Mutating a minibinder against a bacterial SET domain protein

The target is a SET domain-containing protein from Alphaproteobacteria, or possibly one domain of it.

Target sequence: MKLVVKKSPLHGKGLFAGEDIPWGVKIIEYKGERIGDAQALERIAEGADCIFELAEDQNLDGAVDGNEARYANHARRRPNCFILREDGHIWLVAGIEGIAKGEELTFDYGSDFYPPK

Starting binder, 72 residues: QSEVERIADRIKRIARSGFAVRFRFPDGSVAEVPSENPSAHIALIGGKVYFLDKNGKLKLITEATKIEAVKQ

The site considered here includes the target's strand from Cys81 to Leu84 and nearby loops. It mixes hydrophobic side chains (Trp23, Phe82, Leu84, Ile96) with charged ones (Arg76, Arg77, Arg78, Glu97, Asp108). All structures and binding outcomes below are predicted by computation, not measured. Each variant mutates the best design so far, beginning with the starting binder, which cannot be placed on the target with confidence.

1. The Glu36Asp variant is predicted to perform worse against the target than the starting design. The mutation shortens an acidic side chain in a binder loop while keeping its charge. Neither design has a reliable bound structure, so contacts cannot explain the difference. The starting design is kept.

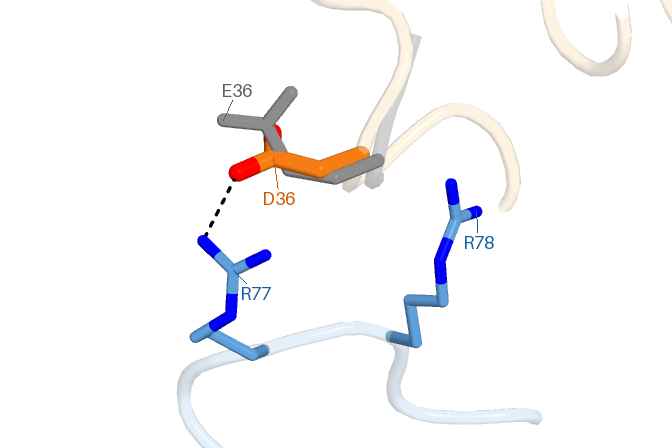
Glu36Asp, with the old side chain in gray, the new one in orange, and target Arg77 and Arg78 in blue. Dashes in these pictures mark polar contacts in a single prediction; the discussion ignores those that don't recur across predictions.

2. Carrying Asn37Gln, the binder forms a far stronger predicted interaction than the starting design does. It now has a defined position on the target, with loop residue Gln37 hydrogen bonding to the backbone of target Arg76 and to target Asp108. Glutamine has the same amide as asparagine on a chain one carbon longer, so the extra reach probably makes these bonds possible. Gln37 is carried forward.

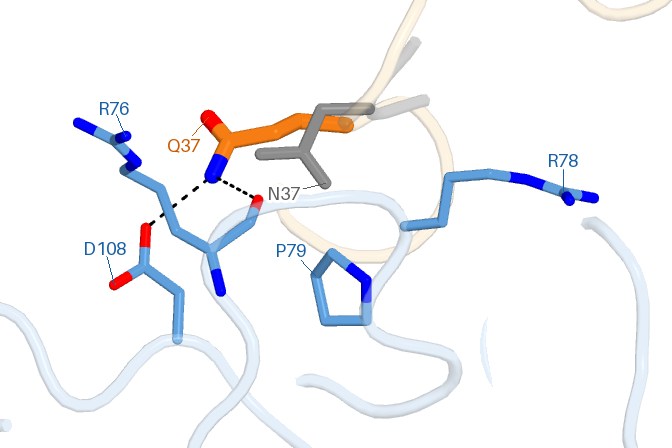
Asn37Gln with target Arg76, Arg78, Pro79 and Asp108.

3. With Arg22Lys/Gln37Phe/Leu44Asn/Val49Leu, predicted binding weakens sharply, and the binder's placement becomes uncertain. Phenylalanine cannot make the hydrogen bonds of Gln37. In the binder's strands, polar asparagine replaces a leucine that lay against target Trp23 and Gly24, and a larger side chain replaces Val49, also on Trp23. Binder Arg22 had no lasting contact. The loss cannot be assigned to any one mutation.

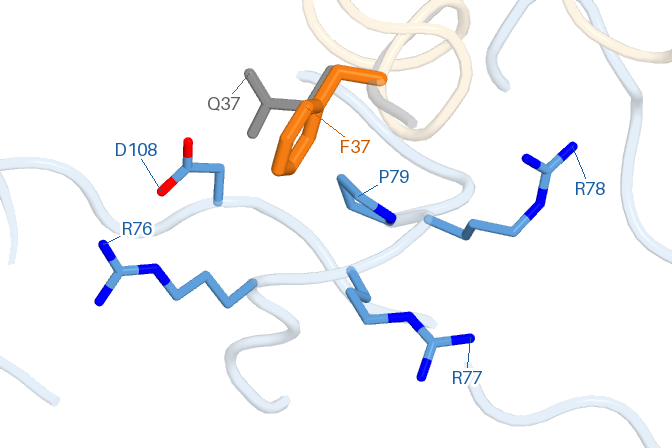
Gln37Phe with target Arg76, Arg77, Arg78, Pro79 and Asp108.

4. The computed outcome for Gln37Trp, compared with the best design so far, is a large loss. No reliable complex emerges, and this time position 37 alone is responsible. The bulky, rigid indole probably fits poorly where the flexible glutamine reached target Asp108 and the Arg76 backbone.

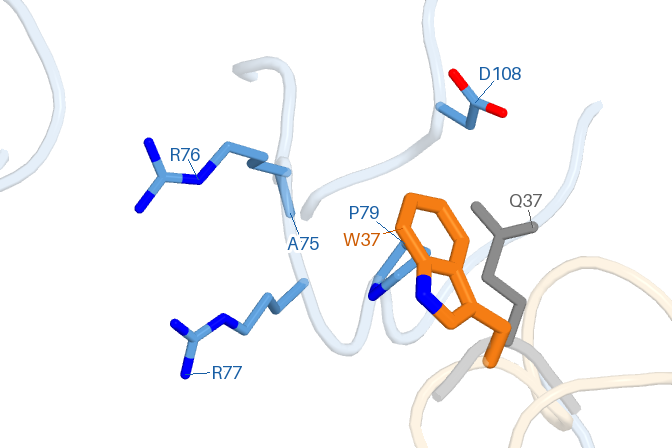
Gln37Trp with target Ala75, Arg76, Arg77, Pro79 and Asp108.

5. Gln37Val/Leu52Trp renders the binder far less potent in the prediction, with no settled position on the target. Valine is short and has no amide to offer target Arg76 or Asp108. Tryptophan may also be too large where Leu52, in the binder's fourth strand, rested on target Phe82. Either mutation, or both, could be responsible.

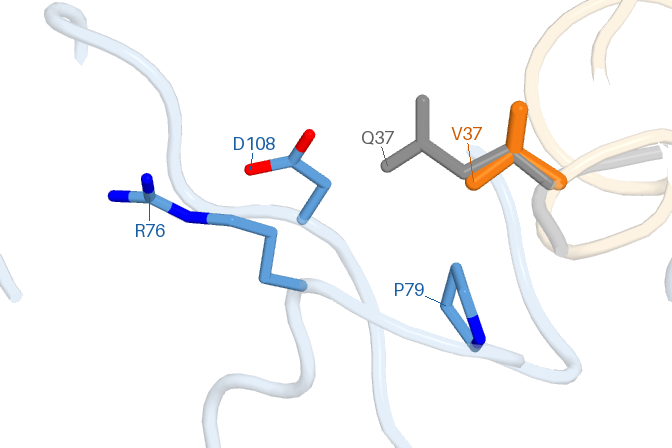
Gln37Val with target Arg76, Pro79 and Asp108.

6. The Lys12Leu/Pro38Trp variant is predicted to perform worse than the best design so far. Binder Lys12, in the first helix, and Pro38, in the loop, both touched target Ile96. Their replacements keep that contact and reach target Glu97, to which Trp38 hydrogen bonds. Binder Trp38 and Glu36 also lean on target Arg78, but binder Ser39 leaves target Gly95. Added contacts need not help, perhaps because making room for them shifts the loop.

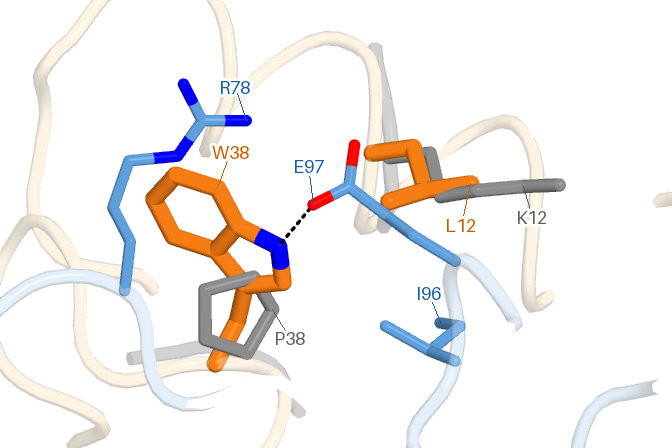
Pro38Trp and Lys12Leu with target Arg78, Ile96 and Glu97.

7. Carrying Lys12Met/Leu44Pro, the binder forms a far weaker modelled interaction than the best design so far, and its placement is unreliable. The original residues met target Ile96 (from position 12) and Trp23 and Gly24 (from position 44). Proline lacks a backbone amide hydrogen and often disrupts strands, making it the likelier cause, although the pair does not isolate it.

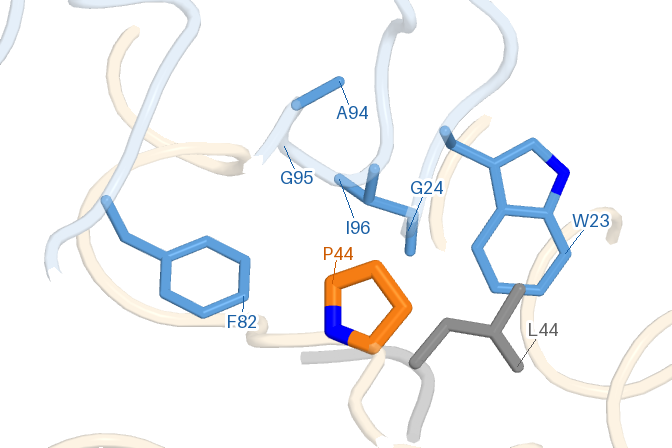
Leu44Pro with target Trp23, Gly24, Phe82 and Ile96.

8. With Ala20Ser/Pro38Ser/Ala43Pro/Gly47Asn, predicted binding falls steeply, leaving no trustworthy complex. Binder Ala20 and Gly47 made no consistent contact, whereas Pro38 sat on target Ile96 and Ala43 on target Phe82. Another proline in the third strand is a plausible cause, as is a small polar serine facing Ile96.

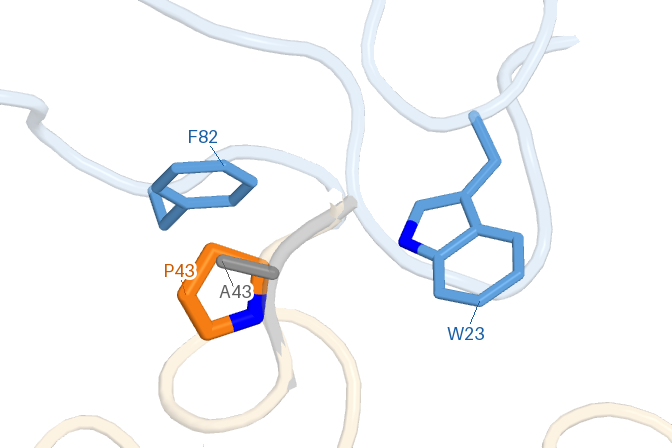
Ala43Pro with target Trp23 and Phe82.

9. The predicted outcome for Glu36Asp/Ile45Val, relative to the best design so far, is a gain. Like the glutamate before it, binder Asp36 lies against target Arg77, forms a salt bridge with it, and makes a backbone-to-backbone hydrogen bond with target Arg78. Val45, in the third strand, still touches target Leu84. Shorter side chains may fit more neatly, but the unchanged contacts do not explain the gain. Both mutations are carried forward, including the one that was unfavorable alone in variant 1.

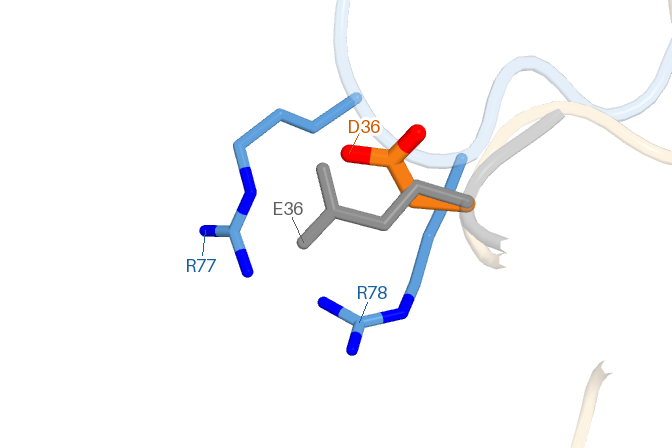
Glu36Asp with target Arg77 and Arg78.

10. Phe19Asn/Asp36Glu/Gln37Met/Ser39Asn leaves the binder's predicted potency about the same. Binder Glu36 moves the salt bridge from target Arg77 to Arg78. Met37 trades hydrogen bonds for packing against target Arg76, Pro79 and Asp108. Asn39 keeps serine's contacts with target Asn80 and Gly95 and adds hydrogen bonds to the target backbone at Pro79, Ile96 and Glu97, and to the Glu97 side chain. Binder position 19 remains outside the interface. Gains and losses may cancel, and the design from variant 9 stays.

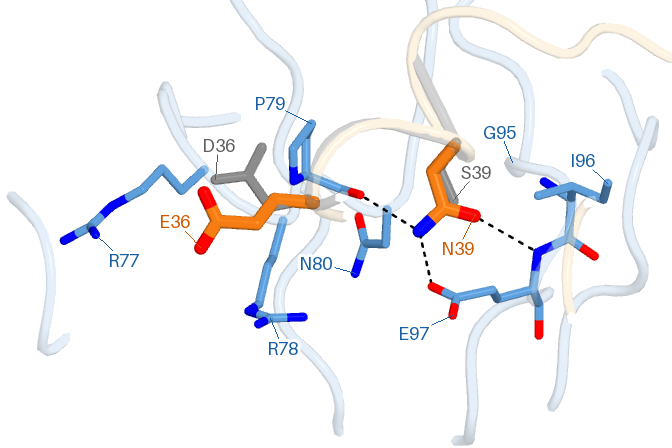
Ser39Asn and Asp36Glu with target Arg77, Arg78, Pro79, Asn80, Gly95, Ile96 and Glu97.

11. The Pro34Arg variant is predicted to perform far worse than the best design so far, and no clear binding position remains. Pro34, in the binder's second strand, had no regular target contact, so contacts offer no explanation. An indirect effect on the neighboring loop is possible.

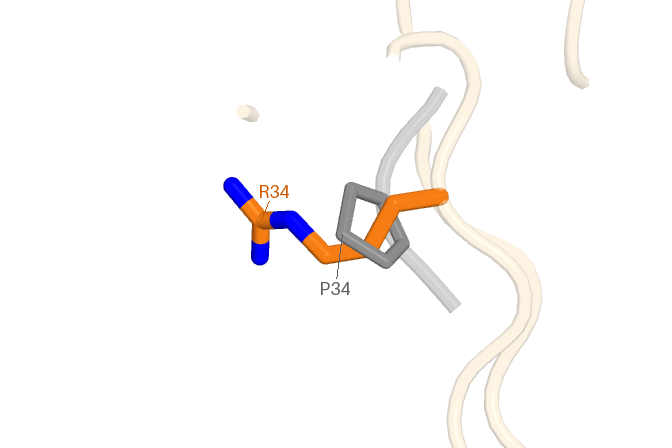
Pro34Arg, laid onto the earlier design's pose, with no target residue near enough to draw.

12. Carrying Ser39His, the binder forms a much weaker predicted interaction than the best design so far and cannot be positioned reliably. Its small Ser39 nestled against target Asn80 and Gly95. Asparagine was accommodated here alongside other mutations in variant 10, so the difficulty may be histidine's bulkier, rigid ring.

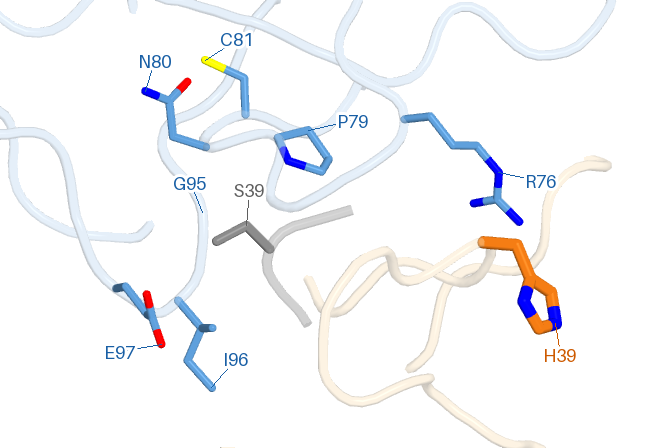
Ser39His, laid onto the earlier design's pose, with target Pro79, Asn80, Gly95, Ile96 and Glu97.

13. With Pro38Val/Lys71Ser, predicted binding weakens. Valine keeps proline's contact with target Ile96, and position 71, near the binder's end, makes no stable contact in either form. As in variant 6, binder Ser39 loses target Gly95, suggesting that replacing Pro38 shifts the loop in this sequence context.

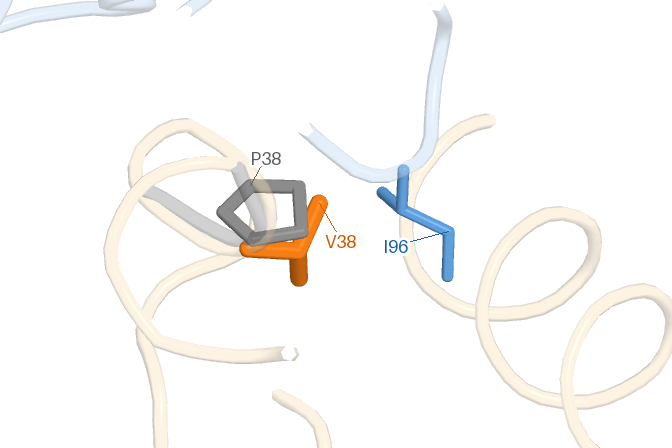
Pro38Val with target Ile96.

14. The computed outcome for Leu52Ile, against the best design so far, is a large loss. Leucine rested on target Phe82, but isoleucine only grazes Phe82 and Ile83. Elsewhere, binder Asp36 stops packing against target Arg77, while binder Ser39 gains a hydrogen bond to the target Ile96 backbone. Leucine and isoleucine are the same size and differ in where they branch, so shape appears to matter here.

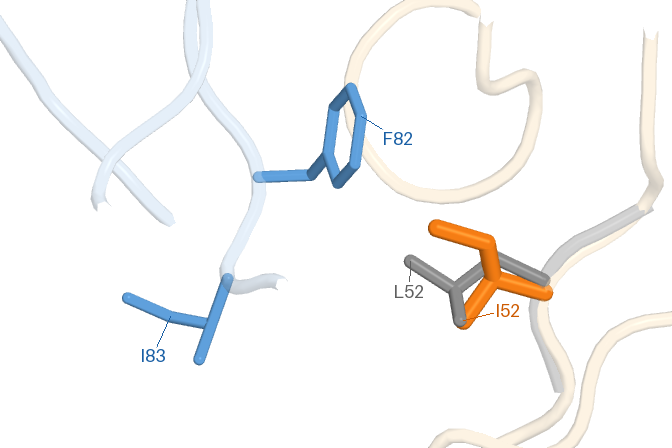
Leu52Ile with target Phe82 and Ile83.

15. Leu44Asp renders the binder far less potent in the prediction, and no dependable complex forms. Leucine covered target Trp23 and Gly24. Aspartate offers little nonpolar surface, and burying its charge there would probably be costly. This single mutation supports what variants 3 and 7 could only suggest about the importance of Leu44.

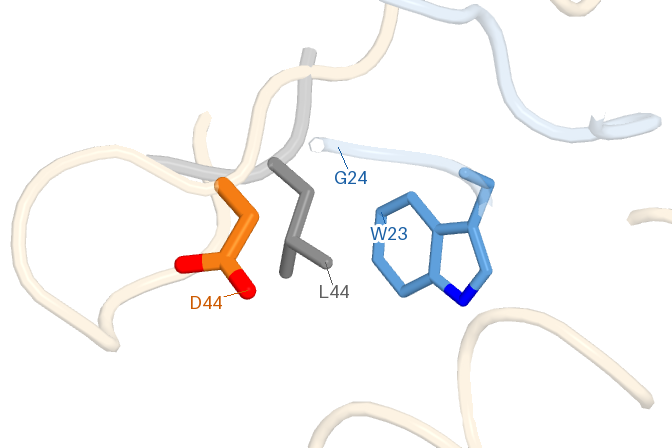
Leu44Asp with target Trp23 and Gly24.

16. The Pro34Arg/Pro38Val/Gly46Asp/Lys71Ser variant is predicted to perform better than the best design so far. Binder Val38 stays on target Ile96, and the other mutated positions have no persistent contact before or after. Binder Gln37 gains packing against target Pro79 and gives up its hydrogen bond to target Asp108. These small shifts do not explain why mutations unfavorable in variants 11 and 13 succeed here. Only the loop mutation Gly46Asp is new, but it is not tested alone, so the credit belongs to the combination. All four are carried forward.

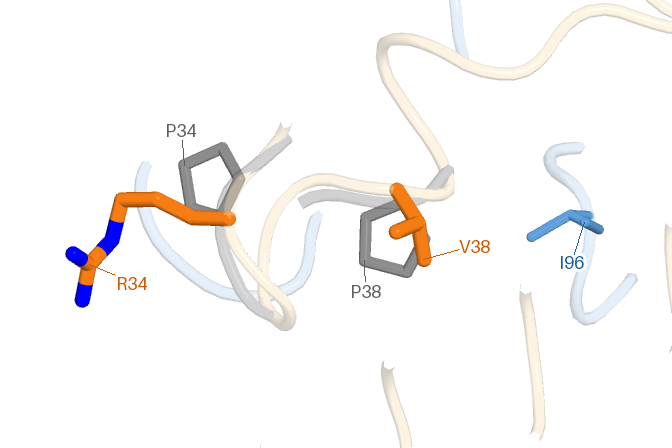
Pro38Val and Pro34Arg with target Ile96.

17. Carrying Val38Tyr, the binder forms a weaker predicted interaction than the best design so far. Tyrosine keeps target Ile96 and adds packing and a hydrogen bond with target Glu97. Binder Ser39 gains a backbone hydrogen bond with Ile96, and binder Ala40 meets target Pro79. However, binder Lys12, Gln37 and Ser39 lose their packing against target Glu97, Pro79 and Asn80, respectively. As with tryptophan in variant 6, a large ring here seems to unsettle neighboring contacts.

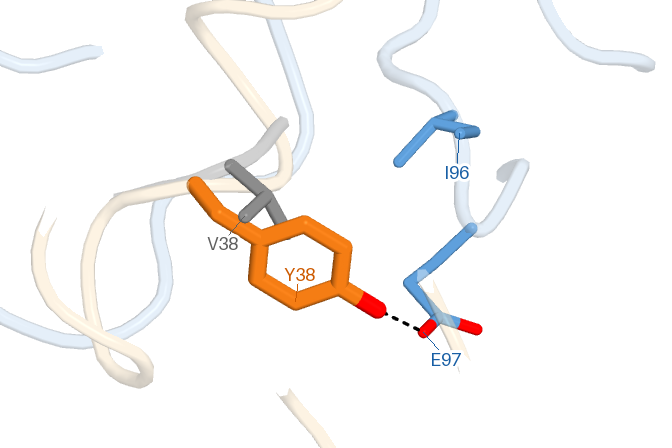
Val38Tyr with target Ile96 and Glu97.

18. With Gln37Lys, predicted binding weakens. Lysine keeps the hydrogen bond to the target Arg76 backbone and forms a salt bridge with target Asp108, but it lies against Arg76, bringing positive charges together. The contact with target Pro79 disappears, and binder Val4 leaves target Trp23. Repulsion and lost packing may outweigh the new salt bridge, and Gln37 stays.

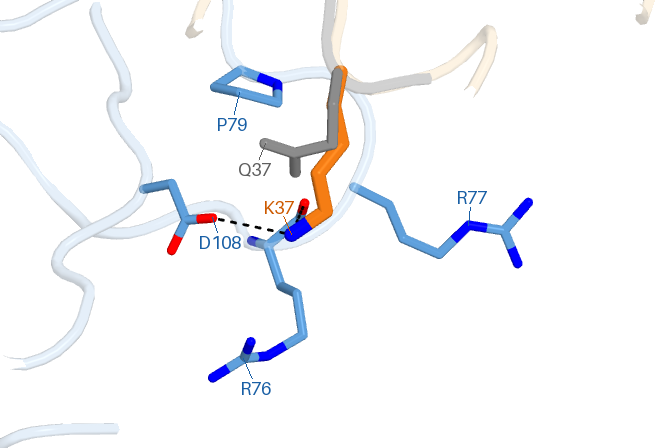
Gln37Lys with target Arg76, Arg77, Pro79 and Asp108.

The best design overall is variant 16, which differs from the start by Pro34Arg/Glu36Asp/Asn37Gln/Pro38Val/Ile45Val/Gly46Asp/Lys71Ser. It is predicted to bind far better than the starting design, and its interface is modelled with confidence.

Final sequence: QSEVERIADRIKRIARSGFAVRFRFPDGSVAEVRSDQVSAHIALVDGKVYFLDKNGKLKLITEATKIEAVSQ

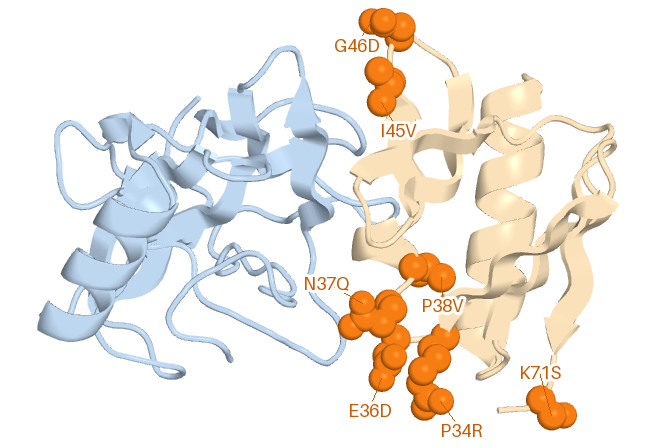
The whole final complex, with the target in pale blue, the binder in pale orange, and side chains that differ from the start as orange spheres.

The predictions favor a binder that pairs well-fitted hydrophobic packing with a largely polar loop. In the binder's strands, Leu44 and Val49 cover target Trp23, Ala43 and Leu52 meet Phe82, and Val45 meets Leu84. Binder Ile42 touches target Ile96 and makes a backbone hydrogen bond to Trp23. From the helix, Val4, Ala8, Ile11 and Lys12 extend the packing over target Trp23 and Ile96, while binder Arg16 forms a salt bridge with target Glu97.

In the binder's loop, the predictions favor an acid at 36 facing the target's arginines and glutamine at 37 reaching the target Arg76 backbone. Methionine, similarly long and uncharged, is tolerated at 37 in one combination. Position 38 suits a compact nonpolar residue on target Ile96, proline or valine depending on the other mutations, and position 39 suits a small polar one.

The predictions disfavor large rings at binder positions 37 to 39, a positive charge at 37, a negative charge at 44, and even a change of branching at 52. Prolines in the third strand also look risky, although they appear only alongside other mutations. Positions without target contacts, such as 34, can still matter, so each mutation is best judged in the sequence that will carry it.